# Side-chain chemistry of a nanobody against an FeS cluster biogenesis protein

The site on this Eubacteriales FeS cluster biogenesis domain-containing protein posed a mixed chemical problem: nonpolar side chains to cover, strand backbone to hydrogen-bond with, and charges of both signs nearby. The binder was a nanobody (VHH). All structures and all gains, losses and ties described here were computed, not measured.

Target sequence: MSIELTQAAKDQLDKMLSDDRYMRIALNKTGCCNFTLDFYVDRMRSKDELIDVDGYGFLISELEKPILDSVVKIDYGRKGIFKDFRAVMR

Starting nanobody: QVQLVESGGGLVQPGGSLRLSCAASGSISLIIYMGWYRQAPGEQRESVASMTFGGSTNYADSVKGRFTISRDNAKNTVALQMNSLKPEDTAVYYCHALILQGNYFRLYWGQGTQVTVSS

Co-folded model of the target and the binder:
């Protein structure tokens, strides 16, 4: 399957990423049984998989793979009172 | 609210077969995956098989070639065909699902169904 980046996401990635730094997508526990998908800059570690998303490198673990099957695109924009990346689901 | 209901457990002789079924009901918008865990007495739950919304499957090494996860005609039901059963397959089998609700992914578990493989 393929995931697209919006132009807003590409523009923000161009500002944030540098050599040996990639965008991590991580499943983060927020309660007993609730999880969110978080985005942050990180370096590659031994257990990571580096995937290509529309020409940009993203880091994931085995935990995120099933969720990414349902992601259509990644955008950057308003998220409450802040701006952040978000995954647009099918 | 979502509920997962398992069926199909029971007692079977070694070498036999069972088919487990799990139906998800309630206010369901998007199921990310459904699958099966099992737990024997005194052990931790272990993953057995799972299937994503897109049809990708994953199996524990101990069940590959013997167990098959499938989706029936309704997207909210999965089945586990268990062939060539062994005594070490004896466990409570739990359906589980990861479901997107609002801004959160939420994990649901069924109550479990007992599978016993004994002569």
């Amino acid at each position: 399957m393929s995931i697209e980046l919006t132009q807003a996401a590409k523009d923000q990635l161009d500002k944030m990423l540098s050599d040996d730094r990639y965008m991590r997508i991580a499943l983060n526990k927020t309660g007993c049984c609730n999880f969110t998908l978080d985005f942050y800059v990180d370096r590659m570690r031994s257990k990571d998989e580096l995937i290509d998303v529309d020409g940009y490198g993203f880091l994931i673990s085995e935990l995120e793979k099933p969720i990414l099957d349902s992601v259509v695109k990644i955008d950057y924009g308003r998220k409450g009172i802040f701006k952040d990346f978000r995954a647009v689901m099918r | 609210q979502v509920q997962l209901v398992e069926s199909g457990g029971g007692l079977v002789q070694p070498g036999g077969s069972l088919r487990l079924s799990c139906a998800a009901s309630g206010s369901i918008s998007l199921i990310i995956y459904m699958g099966w865990y099992r737990q024997a007495p005194g052990e931790q739950r272990e993953s057995v098989a799972s299937m994503t919304f897109g049809g990708s499957t994953n199996y524990a090494d101990s069940v590959k070639g013997r167990f098959t996860i499938s989706r029936d005609n309704a997207k909210n039901t999965v089945a586990l065909q268990m062939n060539s059963l062994k005594p070490e397959d004896t466990a409570v089998y739990y359906c589980h699902a990861l479901i997107l609700q609002g801004n959160y992914f939420r994990l649901y578990w069924g109550q479990g169904t007992q599978v016993t493989v004994s002569s």

Numbering runs sequentially along each chain, without an antibody scheme. Replaced residues belong to the binder, and their contact partners to the target.

## Round 1: T52S+L100G

Against the starting design, T52S+L100G was predicted to hold the target more firmly. In CDR2, Ser52 kept threonine's packing on Pro66 and hydrogen bond to Asp69. In CDR3, Gly100 gave up leucine's contact with Met89, while the binder's Leu98 gained one with Phe35. Glycine may have let the loop settle, though neither replacement was tested alone. Both were kept.

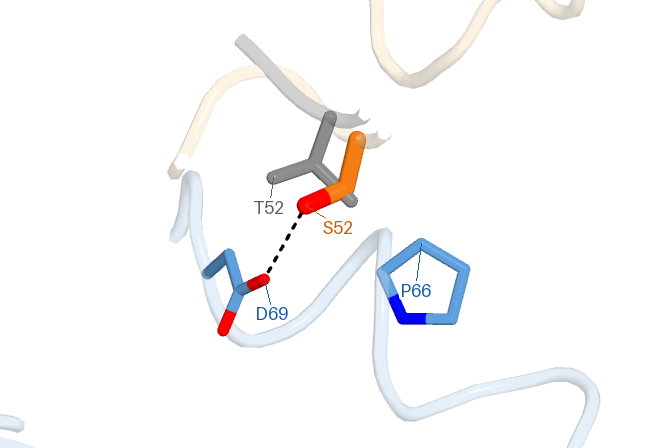
T52S beside Pro66 and Asp69, with the old side chain gray, the new one orange and target residues blue. Only one of the repeated predictions is pictured each time, with dashes for its possible hydrogen bonds; the text follows the consensus of the predictions, so the two can differ.

## Round 2: N103S

The N103S binder was predicted to bind more weakly than the best design so far. Asn103 in CDR3 had paired backbones with Leu37 and hydrogen-bonded to the backbone of Ala87, whereas serine only grazed Thr36. Asparagine's longer amide probably helped anchor the loop. It stayed.

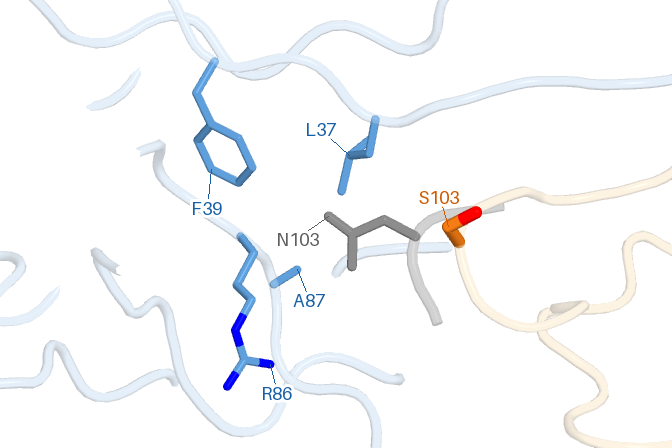
N103S with target Leu37, Phe39, Arg86 and Ala87.

## Round 3: I32F

Introducing I32F sharply decreased predicted affinity, and it was rejected. Ile32 in CDR1 had rested against the helical Pro66 and Ile67, but the variant yielded no reliable binding arrangement. The ring may have been too bulky there.

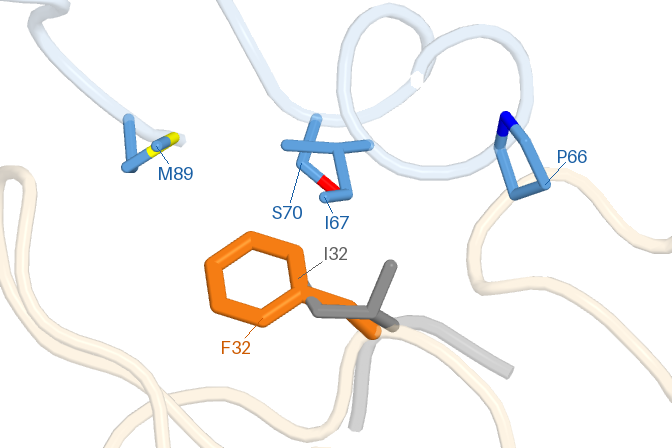
I32F with target Pro66, Ile67, Ser70 and Met89.

## Round 4: S52N+Y104F+F105L+L107V

The computed verdict on S52N+Y104F+F105L+L107V was strongly unfavorable, and the set was dropped. Besides Ser52, it altered Tyr104, which lay on Thr36; Phe105, which touched Leu27, Phe35, Ile67 and Met89; and Leu107, which paired backbones with Cys33. No dependable complex emerged, leaving the cause unresolved.

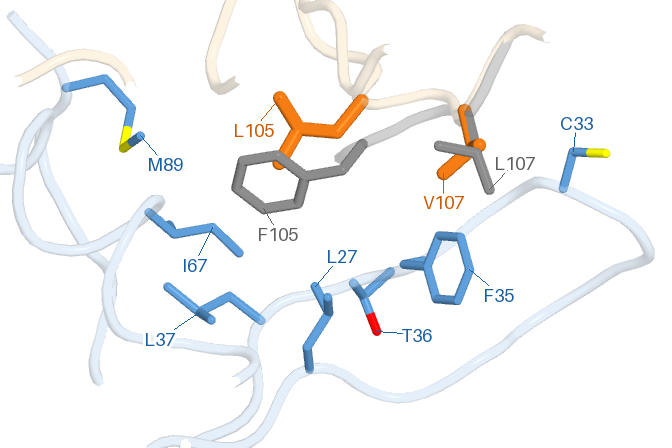
F105L and L107V, laid onto the earlier pose, with target Leu27, Cys33, Phe35, Thr36, Leu37, Ile67 and Met89.

## Round 5: R106H

Versus the best design so far, R106H was predicted to bind better. By this stage Arg106 in CDR3 only packed on Cys33. Histidine kept that contact and added a hydrogen bond to Asn34, perhaps because its compact ring positioned a polar nitrogen more steadily than arginine's flexible chain. His106 was carried forward.

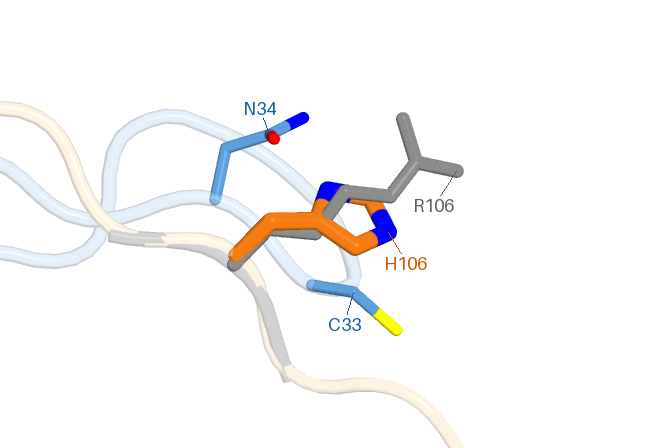
R106H with target Cys33 and Asn34.

## Round 6: Y33F+L107W

The modelled effect of Y33F+L107W on binding was a large reduction. Tyr33 in CDR1 had packed on Pro66, and Leu107 had paired backbones with Cys33. The variant could not be placed reliably, so the lost hydroxyl and the added bulk both remained suspects. Neither replacement was kept.

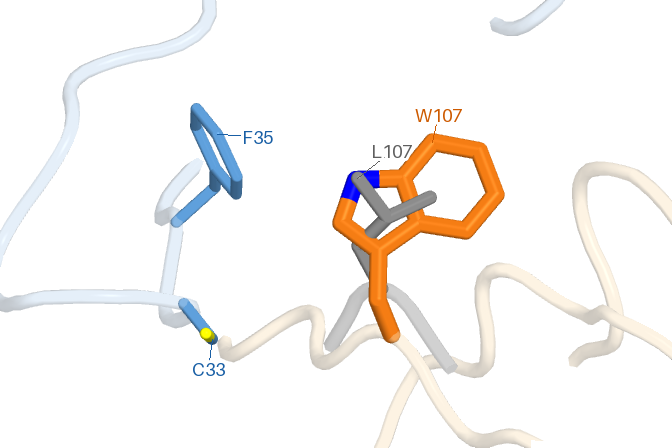
L107W with target Cys33 and Phe35.

## Round 7: Y33W+H106R

The predicted hold of Y33W+H106R was much looser, and the pair was discarded. Trp33 left Pro66 and only brushed Leu63, while Arg106 lost the bond to Asn34, consistent with round 5. The binder's Leu107 gained Phe35, but its Ser52 stopped packing on Pro66, and its Asn103 on Leu37 and Ala87.

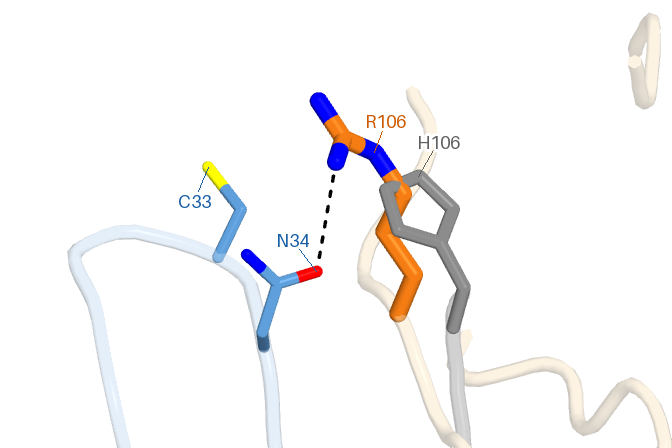
H106R with target Cys33 and Asn34.

## Round 8: L30G+S52D

L30G+S52D was expected to bind more weakly than the best design so far. Gly30 in CDR1 lost leucine's packing on Met89. Asp52 stayed on Pro66 but traded the hydrogen bond to Asp69 for a like charge beside it. Either could have outweighed small contact gains in CDR3, and both were dropped.

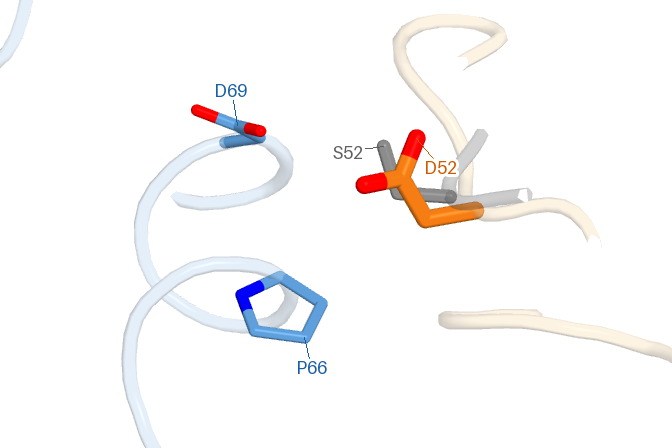
S52D with target Pro66 and Asp69.

## Round 9: L30I+F53Y+L98F+Q101E

Introducing L30I+F53Y+L98F+Q101E increased predicted affinity. Ile30 stayed on Met89, which Glu101 only grazed. Tyr53 in CDR2 kept its packing on Arg90 and added a hydrogen bond. Phe98 extended leucine's contacts with Phe35 and Ile67 to Leu27, which the binder's Phe105 released.

The binder's Tyr104 also gained a hydrogen bond to Lys79, and its Asn103 one to the backbone of Phe85, though packing on Pro66 and Ala87 thinned. Fuller nonpolar coverage and added polar bonds plausibly helped, but no single replacement could be credited. All four were kept.

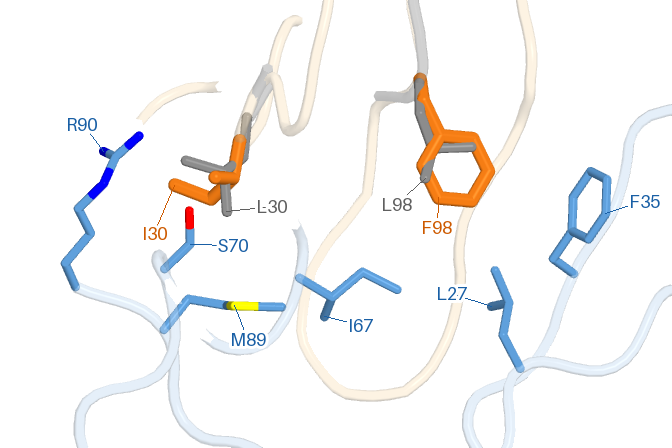
L98F and L30I with target Leu27, Phe35, Ile67, Ser70, Met89 and Arg90.

## Round 10: I30R+I31Y+I32V+F98L

I30R+I31Y+I32V+F98L was judged strongly unfavorable for predicted binding. Arg30 lost Met89, position 31 shifted its glancing contact from Arg90 to Ser70, Val32 lost Pro66, and Leu98 retained only Ile67. New hydrogen bonds to Asp69 and Ser70 apparently could not offset the lost nonpolar packing. The set was rejected.

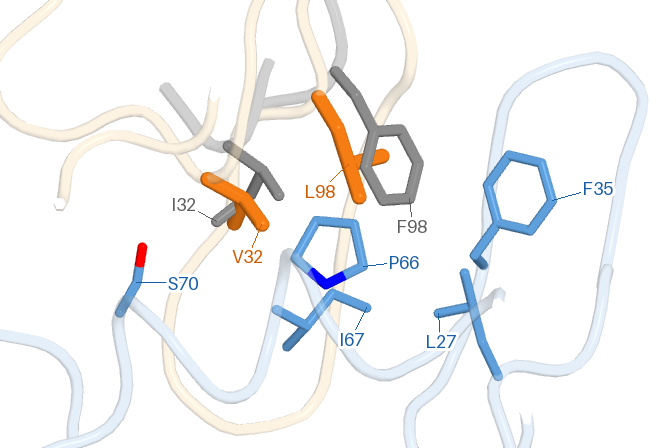
I32V and F98L with target Leu27, Phe35, Pro66, Ile67 and Ser70.

## Round 11: F105M

Versus the best design so far, F105M was predicted to bind far worse. Methionine kept the backbone pairing with Phe35 and packing on Ile67 and Met89, and even touched more of the target. However, the binder's Asn103 lost its pairing with Leu37, Ile30 left Met89, and Ile32 moved from Pro66 to Met89. The rigid ring may have kept those residues seated, and Phe105 stayed.

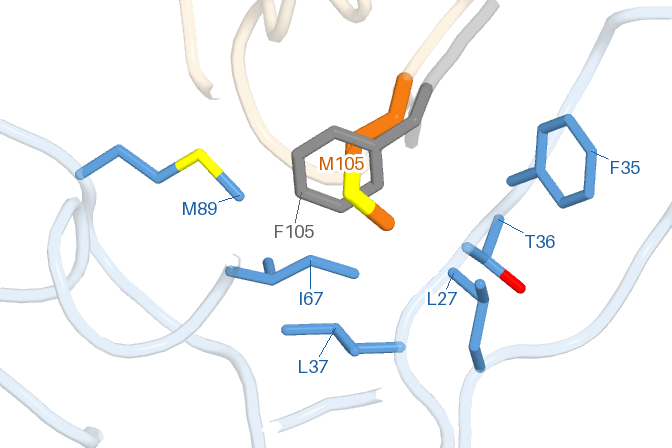
F105M with target Leu27, Phe35, Thr36, Leu37, Ile67 and Met89.

## Round 12: Y53R+G102Y+N103L+L107M

The computed effect of Y53R+G102Y+N103L+L107M was a large reduction in binding, with no trustworthy complex. The set swapped Arg90's tyrosine partner for a like charge, enlarged a glycine near Ala87 and Met89, removed Asn103's amide and altered the residue paired with Cys33. Any could have contributed, and none was kept.

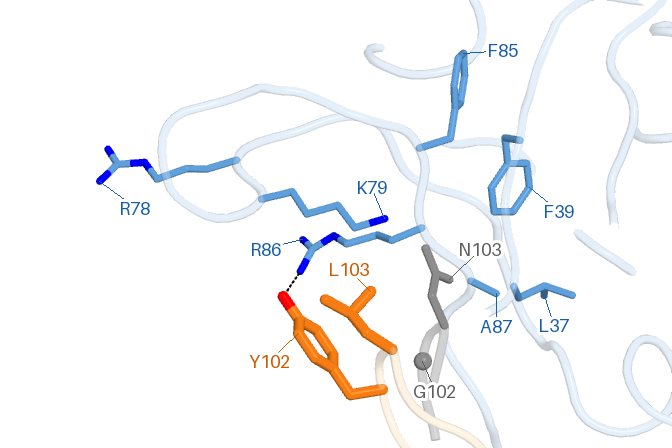
N103L and G102Y with target Leu37, Phe39, Arg78, Lys79, Phe85, Arg86 and Ala87.

## Round 13: Y33L+S56T

The modelled hold of Y33L+S56T was neither appreciably firmer nor looser. Leu33 packed on Pro66, which tyrosine by then only skimmed, and Thr56 in CDR2 brushed Asp69, where serine had made no lasting contact. Position 33 apparently did not require a ring. The best design so far stood.

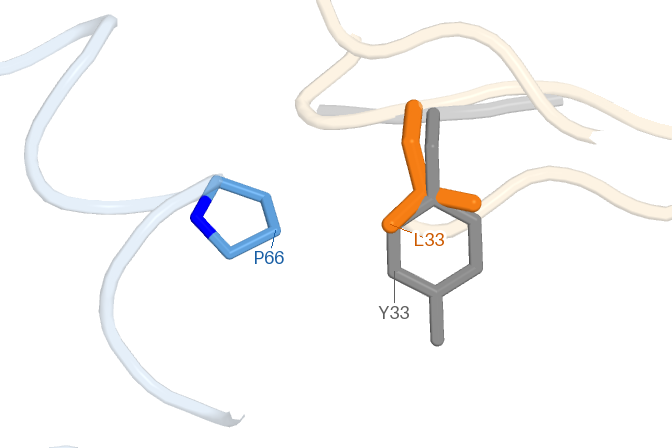
Y33L with target Pro66.

## Round 14: N103F+Y104L

N103F+Y104L was predicted to bind more weakly than the best design so far. Phe103 kept only packing on Arg86, losing the hydrogen bonds to Leu37, Phe85 and Ala87. Leu104 lost Lys79 and only skimmed Phe35 and Thr36. Extra packing by the binder's Phe105 seemingly did not replace these polar anchors, and the pair was dropped.

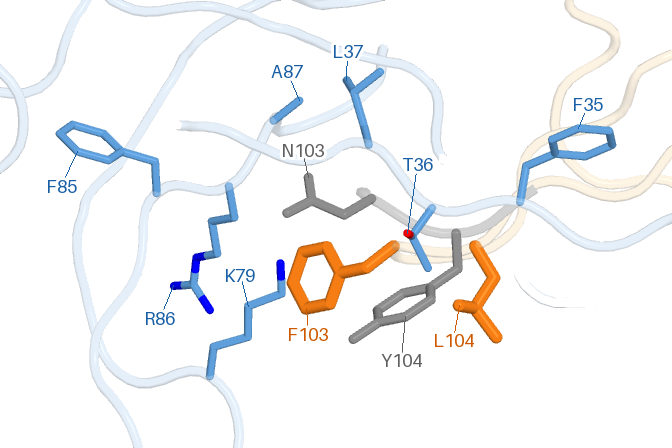
N103F and Y104L with target Phe35, Thr36, Leu37, Lys79, Phe85, Arg86 and Ala87.

## Round 15: F98M+H106L

Introducing F98M+H106L greatly decreased predicted affinity. Met98 kept Phe35 and Ile67 but missed Leu27. Leu106 merely packed on Asn34, losing histidine's hydrogen bonds to that residue and the Cys33 backbone. The binder's Asn103 also came away from Leu37 and Phe85, suggesting a wider disturbance of CDR3. Neither replacement was kept.

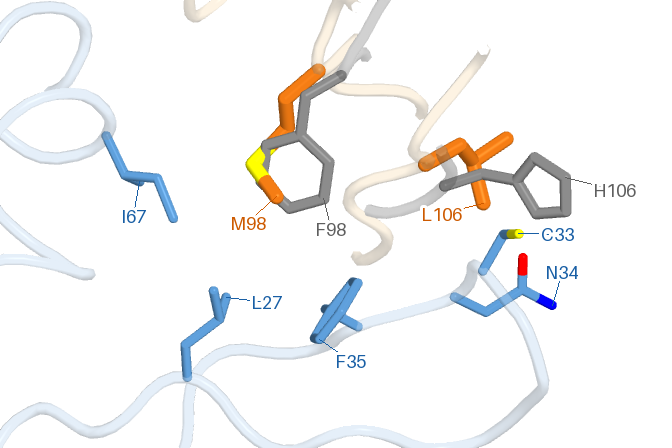
F98M and H106L with target Leu27, Cys33, Asn34, Phe35 and Ile67.

## Round 16: Y33T+Y53F+F98D+F105Y

The computed call on Y33T+Y53F+F98D+F105Y was strongly unfavorable, and no credible complex formed. The set shrank the residue near Pro66, removed the hydroxyl facing Arg90, and put a charge and a hydroxyl into nonpolar surroundings near Ile67. Burying aspartate was a plausible but unisolated cause. The set was rejected.

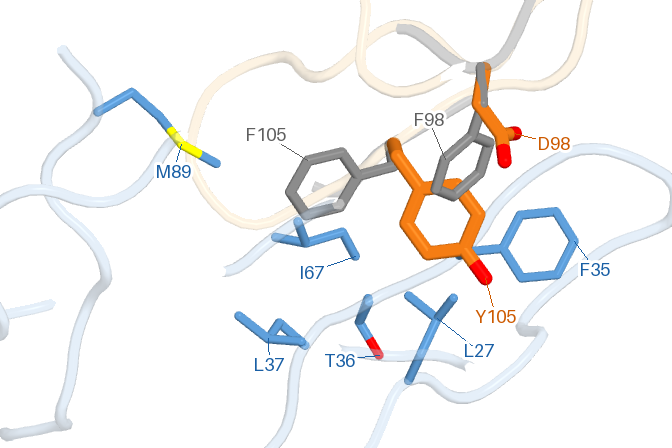
F105Y and F98D, laid onto the earlier pose, with target Leu27, Phe35, Thr36, Leu37, Ile67 and Met89.

## The resulting design

The best design overall came from round 9 and carried L30I+T52S+F53Y+L98F+L100G+Q101E+R106H. It was predicted to bind far better than the start, with a confidently modelled interface.

Final nanobody: QVQLVESGGGLVQPGGSLRLSCAASGSISIIIYMGWYRQAPGEQRESVASMSYGGSTNYADSVKGRFTISRDNAKNTVALQMNSLKPEDTAVYYCHAFIGEGNYFHLYWGQGTQVTVSS

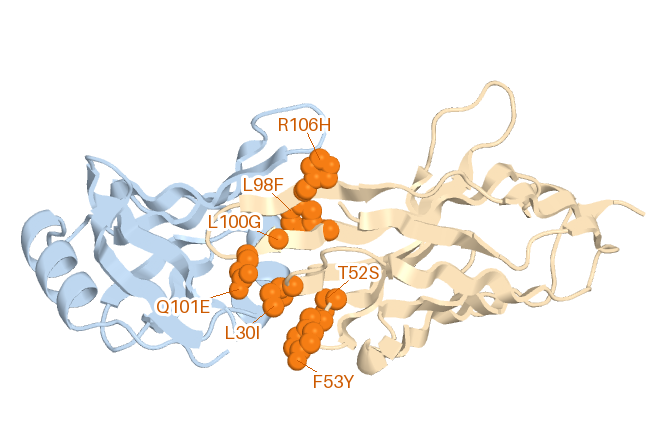
The final complex, with the target pale blue, the binder pale orange and side chains differing from the start as orange spheres.

## What the target favored

The predictions favored a CDR3 paired with the target's backbone: binder positions 103, 105 and 107 against Leu37, Phe35 and Cys33. Nonpolar binder side chains covered the adjoining surface, with Phe98 and Phe105 over Leu27, Phe35, Ile67 and Met89, Ile32 on Pro66 and Ile67, and Ile30 on Met89. Hydrogen-bonding side chains suited the margins: the binder's Asn103 by the target's Phe85 and Ala87 backbone, His106 by Asn34, Tyr104 by Lys79 and Tyr53 by Arg90.

Single replacements gave the clearest predicted preferences: asparagine over serine at 103, phenylalanine over methionine at 105, histidine over arginine at 106, and isoleucine over phenylalanine at 32. Combined replacements argued more tentatively against placing like charges beside the target's Asp69 or Arg90, putting charge on its nonpolar patch, or stripping polar groups from binder positions 103, 104 and 106.